Biochemist: The target is an archaeal homolog of the protein translation factor SUI1: MSVEILDSILKGVFKEQQVIKIRVEKRKGHRDVTIITGFDTKDPELRKIVSELKSKLACGGTIKDDHVELQGDHRHKVKEFLIAKGFSESNILVE

The starting binder is a nanobody, numbered sequentially along its chain: DVQLQASGGGSVQAGGSLRLSCVASQNISDFISMGWYRQVPGSQRERVALIYLDEIDYAGSVEGRFTISRDNAKNSIYLQMNNLKPEDSAVYYCRAYRSTEYWGQGTQVTVSS

Predicted structure:
Amino acid sequence: MSVEILDSILKGVFKEQQVIKIRVEKRKGHRDVTIITGFDTKDPELRKIVSELKSKLACGGTIKDDHVELQGDHRHKVKEFLIAKGFSESNILVE
Amino acid sequence: DVQLQASGGGSVQAGGSLRLSCVASQNISDFISMGWYRQVPGSQRERVALIYLDEIDYAGSVEGRFTISRDNAKNSIYLQMNNLKPEDSAVYYCRAYRSTEYWGQGTQVTVSS
Repeated sequence: MSVEILDSILKGVFKEQQVIKIRVEKRKGHRDVTIITGFDTKDPELRKIVSELKSKLACGGTIKDDHVELQGDHRHKVKEFLIAKGFSESNILVE
Repeated sequence: DVQLQASGGGSVQAGGSLRLSCVASQNISDFISMGWYRQVPGSQRERVALIYLDEIDYAGSVEGRFTISRDNAKNSIYLQMNNLKPEDSAVYYCRAYRSTEYWGQGTQVTVSS
């Protein structure tokens, strides 16, 4: 079994087990922040997904070491965006 | 609460067309998404077409053949299905989402070769 074939199998397994959690955190000044966990923040595709999210939601946001932050309460819009991108609904939890 | 009524299914030969309708019991302008899913026995429901914040997305297997549309005045979405194939046979469900999801009752589409 070649190294390339084994790597492909491992990537498939990790994608299948990924759970995305979406919650809101209240901050100073009556501001809400949407917190998204469960992404691999080192995956280069995450920057593209987050850039598109910020554009569609017309909001600011950033990728932190272990989560994504978006300005405002966008929990439901983020869930439906990920479903539109092909993420399984069973792997997305809105808290 | 929102009720969704799907209709327009039927039997057709391969290459034929059908148009599905889904009527909501409430105004649909503030829904985050509305769309169509389909299911064959023994499988999970799969996304067919989705309207998300006024943008449309299709499953690759139906792109170019199916067209989703929305009529806010009639609280309705539609799925125009052209060049139908036997693998399109399924129960078709409409789905809507605002802060929770709503499902319509299915409408059967049967495509014979």

Structural biologist: All structures and binding outcomes here are predictions from modeled complexes, not measurements.

Biochemist: Would tyrosine in place of the binder's Asp57, in CDR2, disrupt binding?

Structural biologist: No, it enhances predicted binding. Aspartate only grazes the target's Ala84, whereas tyrosine rests against it and hydrogen-bonds to the target's Lys56, probably thanks to its longer reach. This mutant becomes the parent sequence.

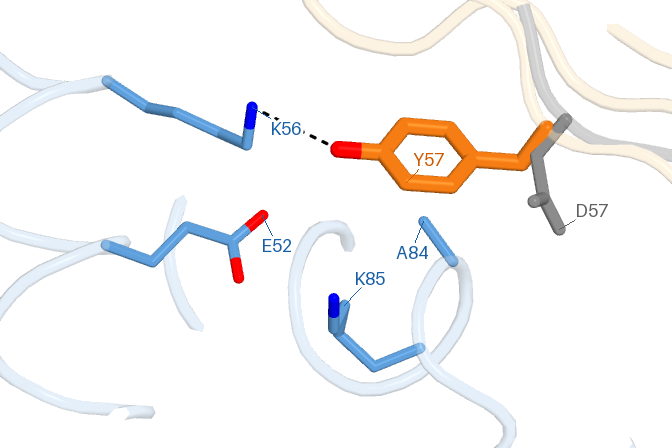
Tyrosine (orange) in place of Asp57 (gray), with target Glu52, Lys56, Ala84 and Lys85 (blue). The close-ups each come from a single predicted structure, whose polar contacts are dashed; the description keeps to bonds found in a majority of the models.

Biochemist: How does a mutant with phenylalanine in place of Tyr52 and proline in place of Arg95 compare with the parent sequence?

Structural biologist: It is predicted to bind far more weakly, with no reliable placement on the target. In CDR2, Tyr52 hydrogen-bonds to the backbone of target Lys77; in CDR3, Arg95 forms salt bridges with target Glu80 and Glu89. The substitutions remove both hydroxyl and charge, so either could be responsible.

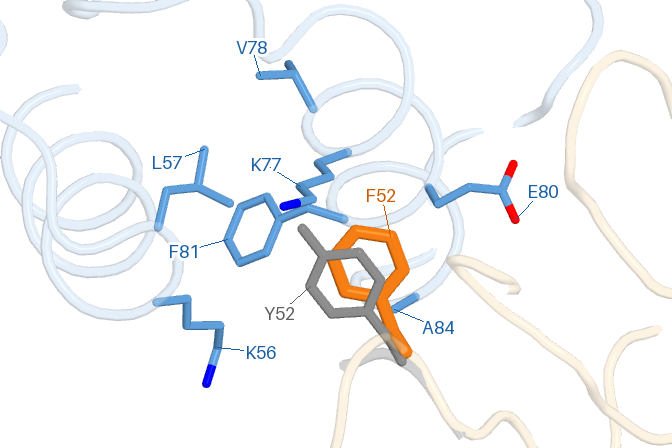
Phenylalanine in place of Tyr52, overlaid on the parent's pose, with target Lys77, Glu80 and Phe81.

Biochemist: Would lysine in place of Ser33, with tryptophan in place of Glu55, bind more weakly or more strongly?

Structural biologist: Far more weakly, the modeling suggests, and no convincing complex emerges. Ser33 in CDR1 hydrogen-bonds to target Glu80, and Glu55 in CDR2 pairs with target Lys56. Both replacements are bulkier, but their effects can't be separated.

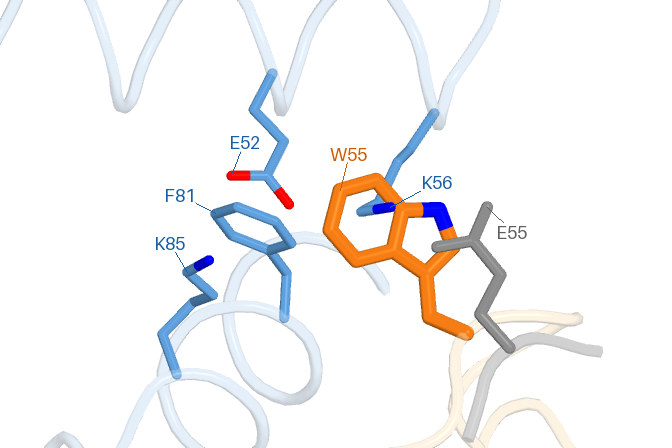
Tryptophan in place of Glu55, overlaid on the parent's pose, with target Glu52 and Lys56.

Biochemist: Does binding go down with arginine in place of Tyr97?

Structural biologist: Yes, predicted binding falls sharply, leaving the pose uncertain. This CDR3 tyrosine hydrogen-bonds to target His76 and lies against it, Lys79 and Glu80. A flexible, charged chain presumably can't replace that ring.

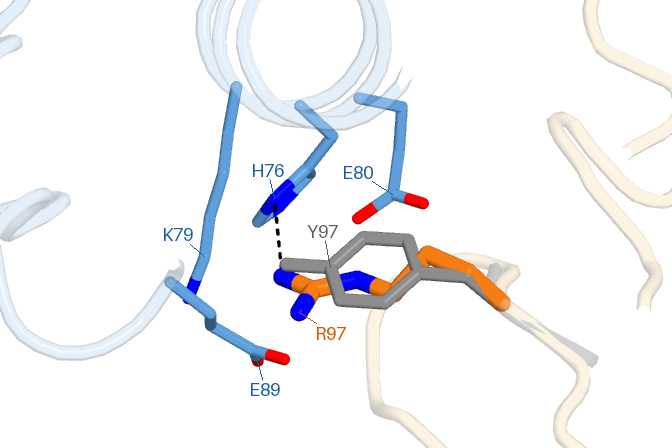
Arginine in place of Tyr97, with target His76, Lys79 and Glu80.

Biochemist: Is isoleucine in place of Tyr52 an upgrade or a downgrade?

Structural biologist: A large predicted downgrade, without a trustworthy pose. Besides its hydrogen bond, the tyrosine covers target Lys77, Glu80, Phe81 and Ala84. Isoleucine is hydrophobic but probably too short to span them, and its side chain can't hydrogen-bond.

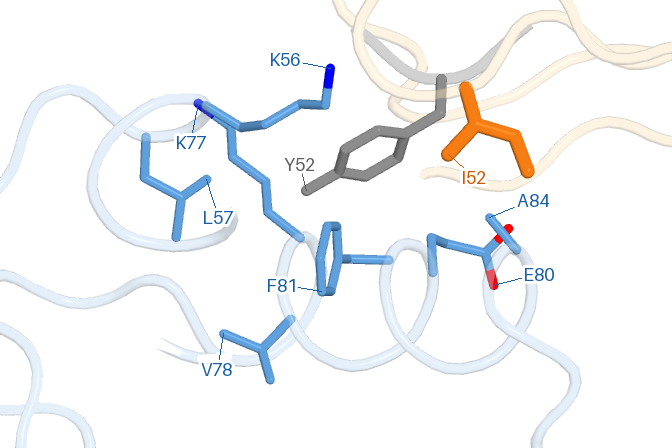
Isoleucine in place of Tyr52, with target Lys77, Glu80, Phe81 and Ala84.

Biochemist: Tell me if glutamate in place of Ile32 compromises binding.

Structural biologist: Yes, severely in the prediction, which finds no dependable complex. Ile32 in CDR1 nestles against target His76, Lys77 and Glu80. Glutamate would exchange that nonpolar packing for a charge that Glu80 may repel.

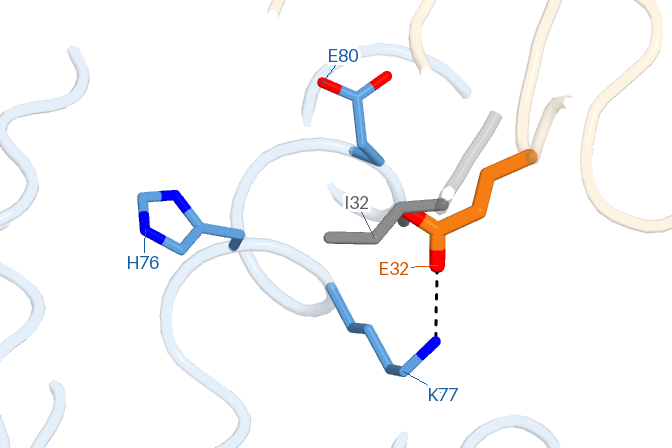
Glutamate in place of Ile32, with target His76, Lys77 and Glu80.

Biochemist: Would tryptophan in place of Tyr52 disrupt binding?

Structural biologist: No, it greatly enhances predicted binding. Tryptophan keeps the hydrogen bond to target Lys77's backbone and the packing against Lys77, Glu80 and Phe81, while exchanging Ala84 for Lys56 and Leu57. The binder's Ser99 loses its packing with target His76, but the larger ring seems to fill this partly hydrophobic site better. This is the new parent sequence.

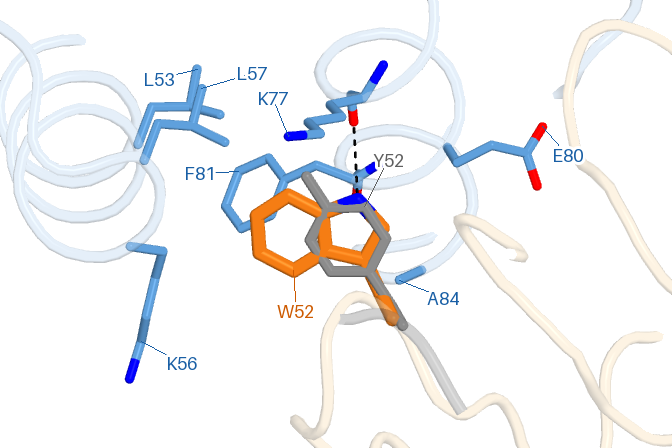
Tryptophan in place of Tyr52, with target Lys56, Leu57, Lys77, Glu80 and Phe81.

Biochemist: Describe how lysine in place of Ser33, with aspartate in place of Trp52, compares with that parent.

Structural biologist: It is expected to bind far more weakly, and can't be placed with confidence. Aspartate would put a charge where the ring meets target Leu57 and Phe81, while lysine might crowd target Glu80, the serine's partner. Either could do the damage.

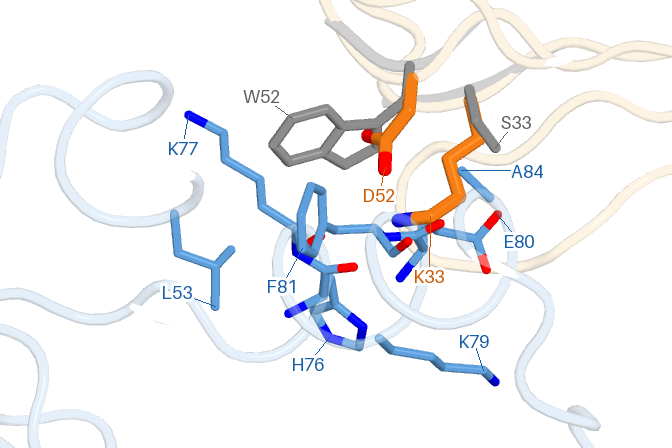
Aspartate in place of Trp52 and lysine in place of Ser33, overlaid on the parent's pose, with target Lys77, Glu80 and Phe81.

Biochemist: Would alanine in place of Leu50, with lysine in place of Tyr57, be weaker or stronger?

Structural biologist: Much weaker, by prediction. Leu50 in CDR2 sits against target Ile83 and Ala84, while alanine makes no lasting contact. Lysine still touches Ala84 and gains a salt bridge to target Glu52, but brings like charge near target Lys85, where tyrosine packs. The binder's Glu55 also loses target Lys56 and approaches the acidic Glu52. The new bridge apparently can't offset the combined costs.

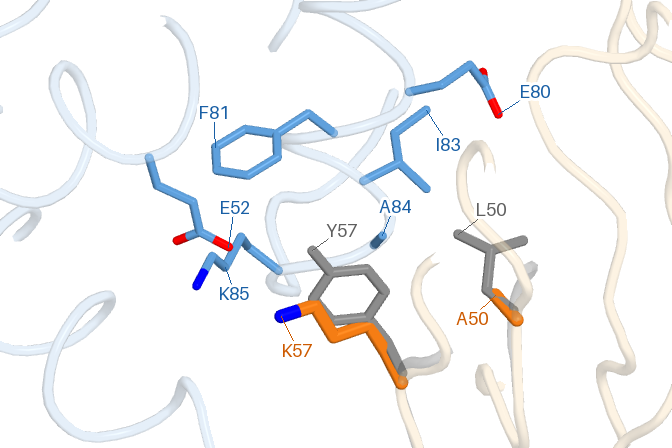
Lysine in place of Tyr57 and alanine in place of Leu50, with target Glu52, Ile83, Ala84 and Lys85.

Biochemist: Does binding go down with threonine in place of Trp52?

Structural biologist: Yes, steeply in the model, with no clear binding arrangement. Threonine is probably too small to reach across target Lys56, Leu57, Lys77, Glu80 and Phe81, echoing the result with isoleucine.

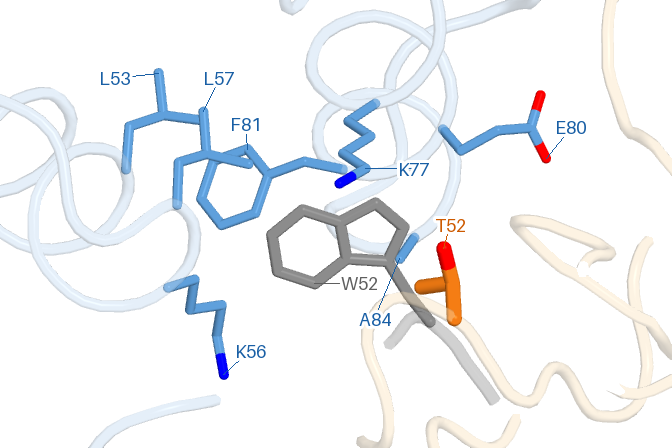
Threonine in place of Trp52, with target Lys56, Leu57, Lys77 and Phe81.

Biochemist: Is methionine in place of Ile32 an upgrade or a downgrade?

Structural biologist: A large computed downgrade. Methionine meets the same target residues, His76, Lys77 and Glu80, so its own contacts don't explain it. However, the binder's Trp52 and Leu53 lose packing against Lys77, and its Arg95 loses the bridge to target Glu89. Isoleucine's branched shape may help seat the surrounding interface.

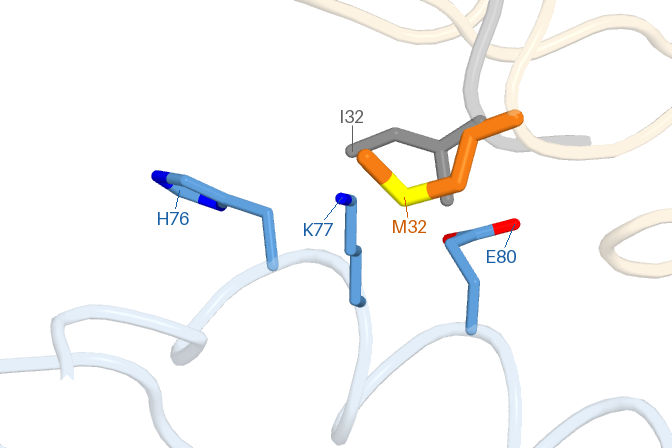
Methionine in place of Ile32, with target His76, Lys77 and Glu80.

Biochemist: Tell me if arginine in place of Ser33 compromises binding.

Structural biologist: Yes, predicted binding is badly compromised, and no credible pose remains. Serine both touches and hydrogen-bonds to target Glu80. Arginine offers the complementary charge but probably lacks room, which would also fit both mutants with lysine here.

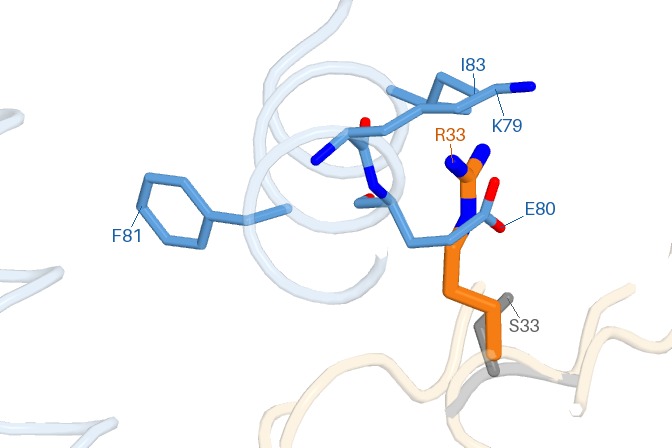
Arginine in place of Ser33, overlaid on the parent's pose, with target Lys79, Glu80 and Ile83.

Biochemist: Would threonine in place of Tyr97, with glutamine in place of Ser99, disrupt binding?

Structural biologist: Yes, predicted binding weakens. Threonine keeps only the tyrosine's contact with target Glu80. Further along CDR3, glutamine lies against target His76 with a backbone hydrogen bond, where serine hardly reaches. The binder's Trp52 and Leu53 also lose packing against target Lys77. The missing ring is a plausible cause, though this pair doesn't isolate it.

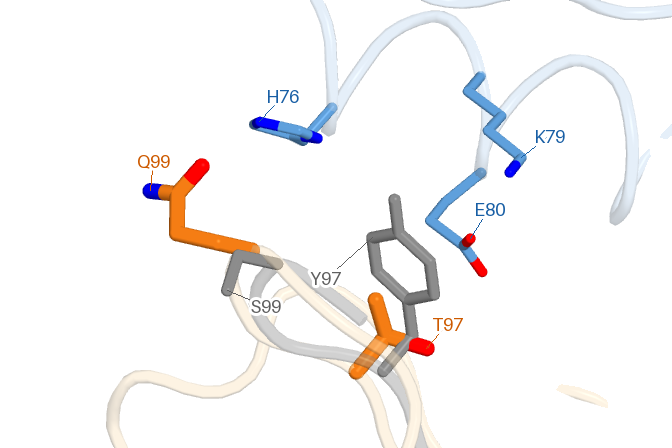
Threonine in place of Tyr97 and glutamine in place of Ser99, with target His76, Lys79 and Glu80.

Biochemist: How does histidine in place of Tyr97 compare with the parent sequence?

Structural biologist: It is predicted to bind more weakly. Histidine touches and hydrogen-bonds to target Glu80 but gives up His76 and Lys79. A ring alone seems insufficient without tyrosine's reach.

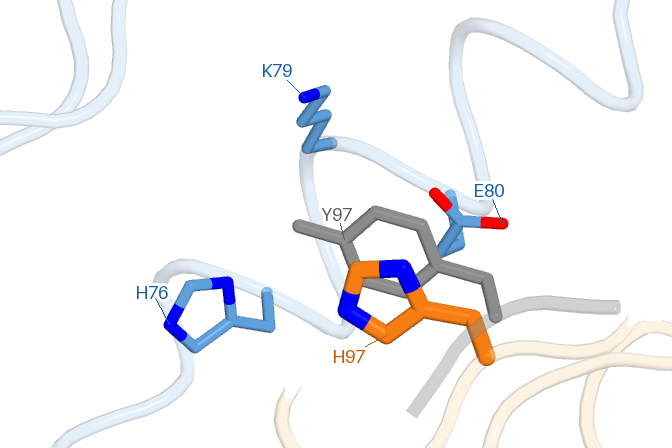
Histidine in place of Tyr97, with target His76, Lys79 and Glu80.

Biochemist: Would arginine in place of Ser99 be weaker or stronger?

Structural biologist: Probably neither; predicted binding is roughly equal. Both residues merely brush target His76, suggesting a peripheral position. The parent sequence keeps its serine.

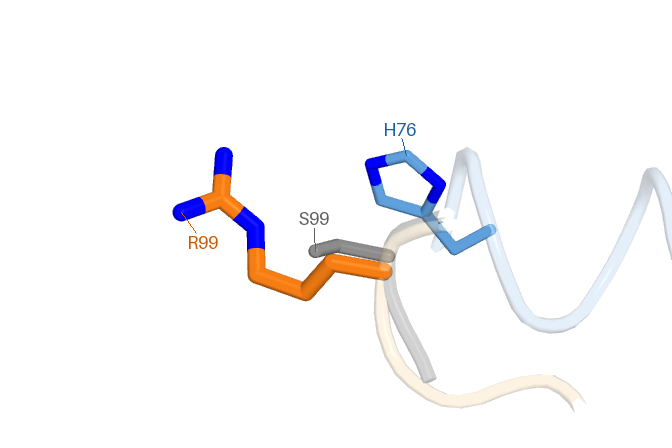
Arginine in place of Ser99, with target His76.

Biochemist: Does binding go down with valine in place of Leu50 and serine in place of Glu55?

Structural biologist: No, predicted binding goes up instead. Valine keeps target Ala84 but not Ile83, and serine replaces the salt bridge to target Lys56 with a hydrogen bond. The binder's framework Arg47 gains contact with target Gly86, while its Arg95 loses Glu89 and its Tyr97 loses Lys79. These contacts don't clearly explain the gain, and neither substitution can be credited alone. Both are kept.

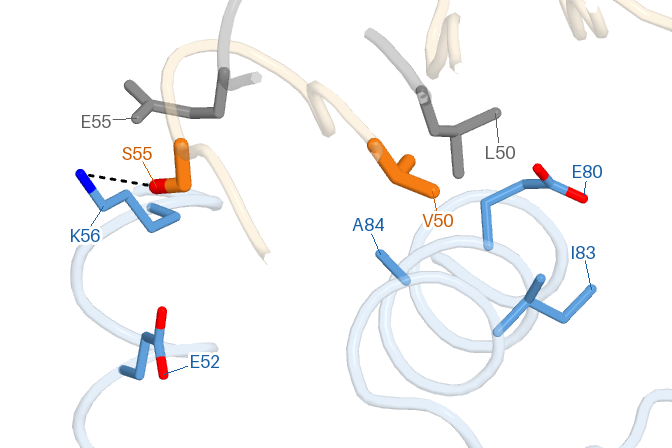
Valine in place of Leu50 and serine in place of Glu55, with target Lys56, Ile83 and Ala84.

Biochemist: Which design is best overall?

Structural biologist: That mutant, carrying Val50, Trp52, Ser55 and Tyr57. It has a confidently modeled interface and is predicted to bind far better than the starting nanobody: DVQLQASGGGSVQAGGSLRLSCVASQNISDFISMGWYRQVPGSQRERVAVIWLDSIYYAGSVEGRFTISRDNAKNSIYLQMNNLKPEDSAVYYCRAYRSTEYWGQGTQVTVSS

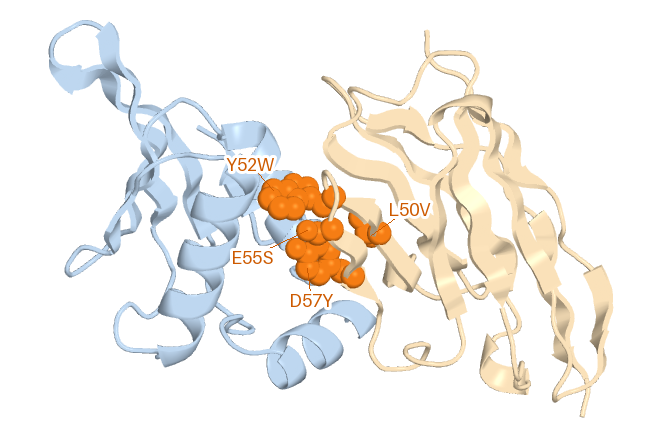
The final complex, with the target pale blue, the binder pale orange and the substituted side chains as orange spheres.

Biochemist: What does this target want from a binder?

Structural biologist: On this largely helical surface, the predictions favor a big aromatic at binder position 52, with tryptophan best, covering target Leu57 and Phe81 and hydrogen-bonding to Lys77's backbone. They favor surrounding target Glu80 with the binder's branched Ile32, small polar Ser33, salt-bridging Arg95 and Tyr97, which also reaches target His76. Around target Ala84 and Lys56, they favor tyrosine at binder position 57 and the pairing of Val50 with Ser55, while position 99 appears more tolerant.

They disfavor small or aliphatic side chains at binder position 52, long basic ones at 33, and the replacements tried for Ile32 and Tyr97. Charged as this surface is, fitting its shape appears to matter more than adding opposite charges.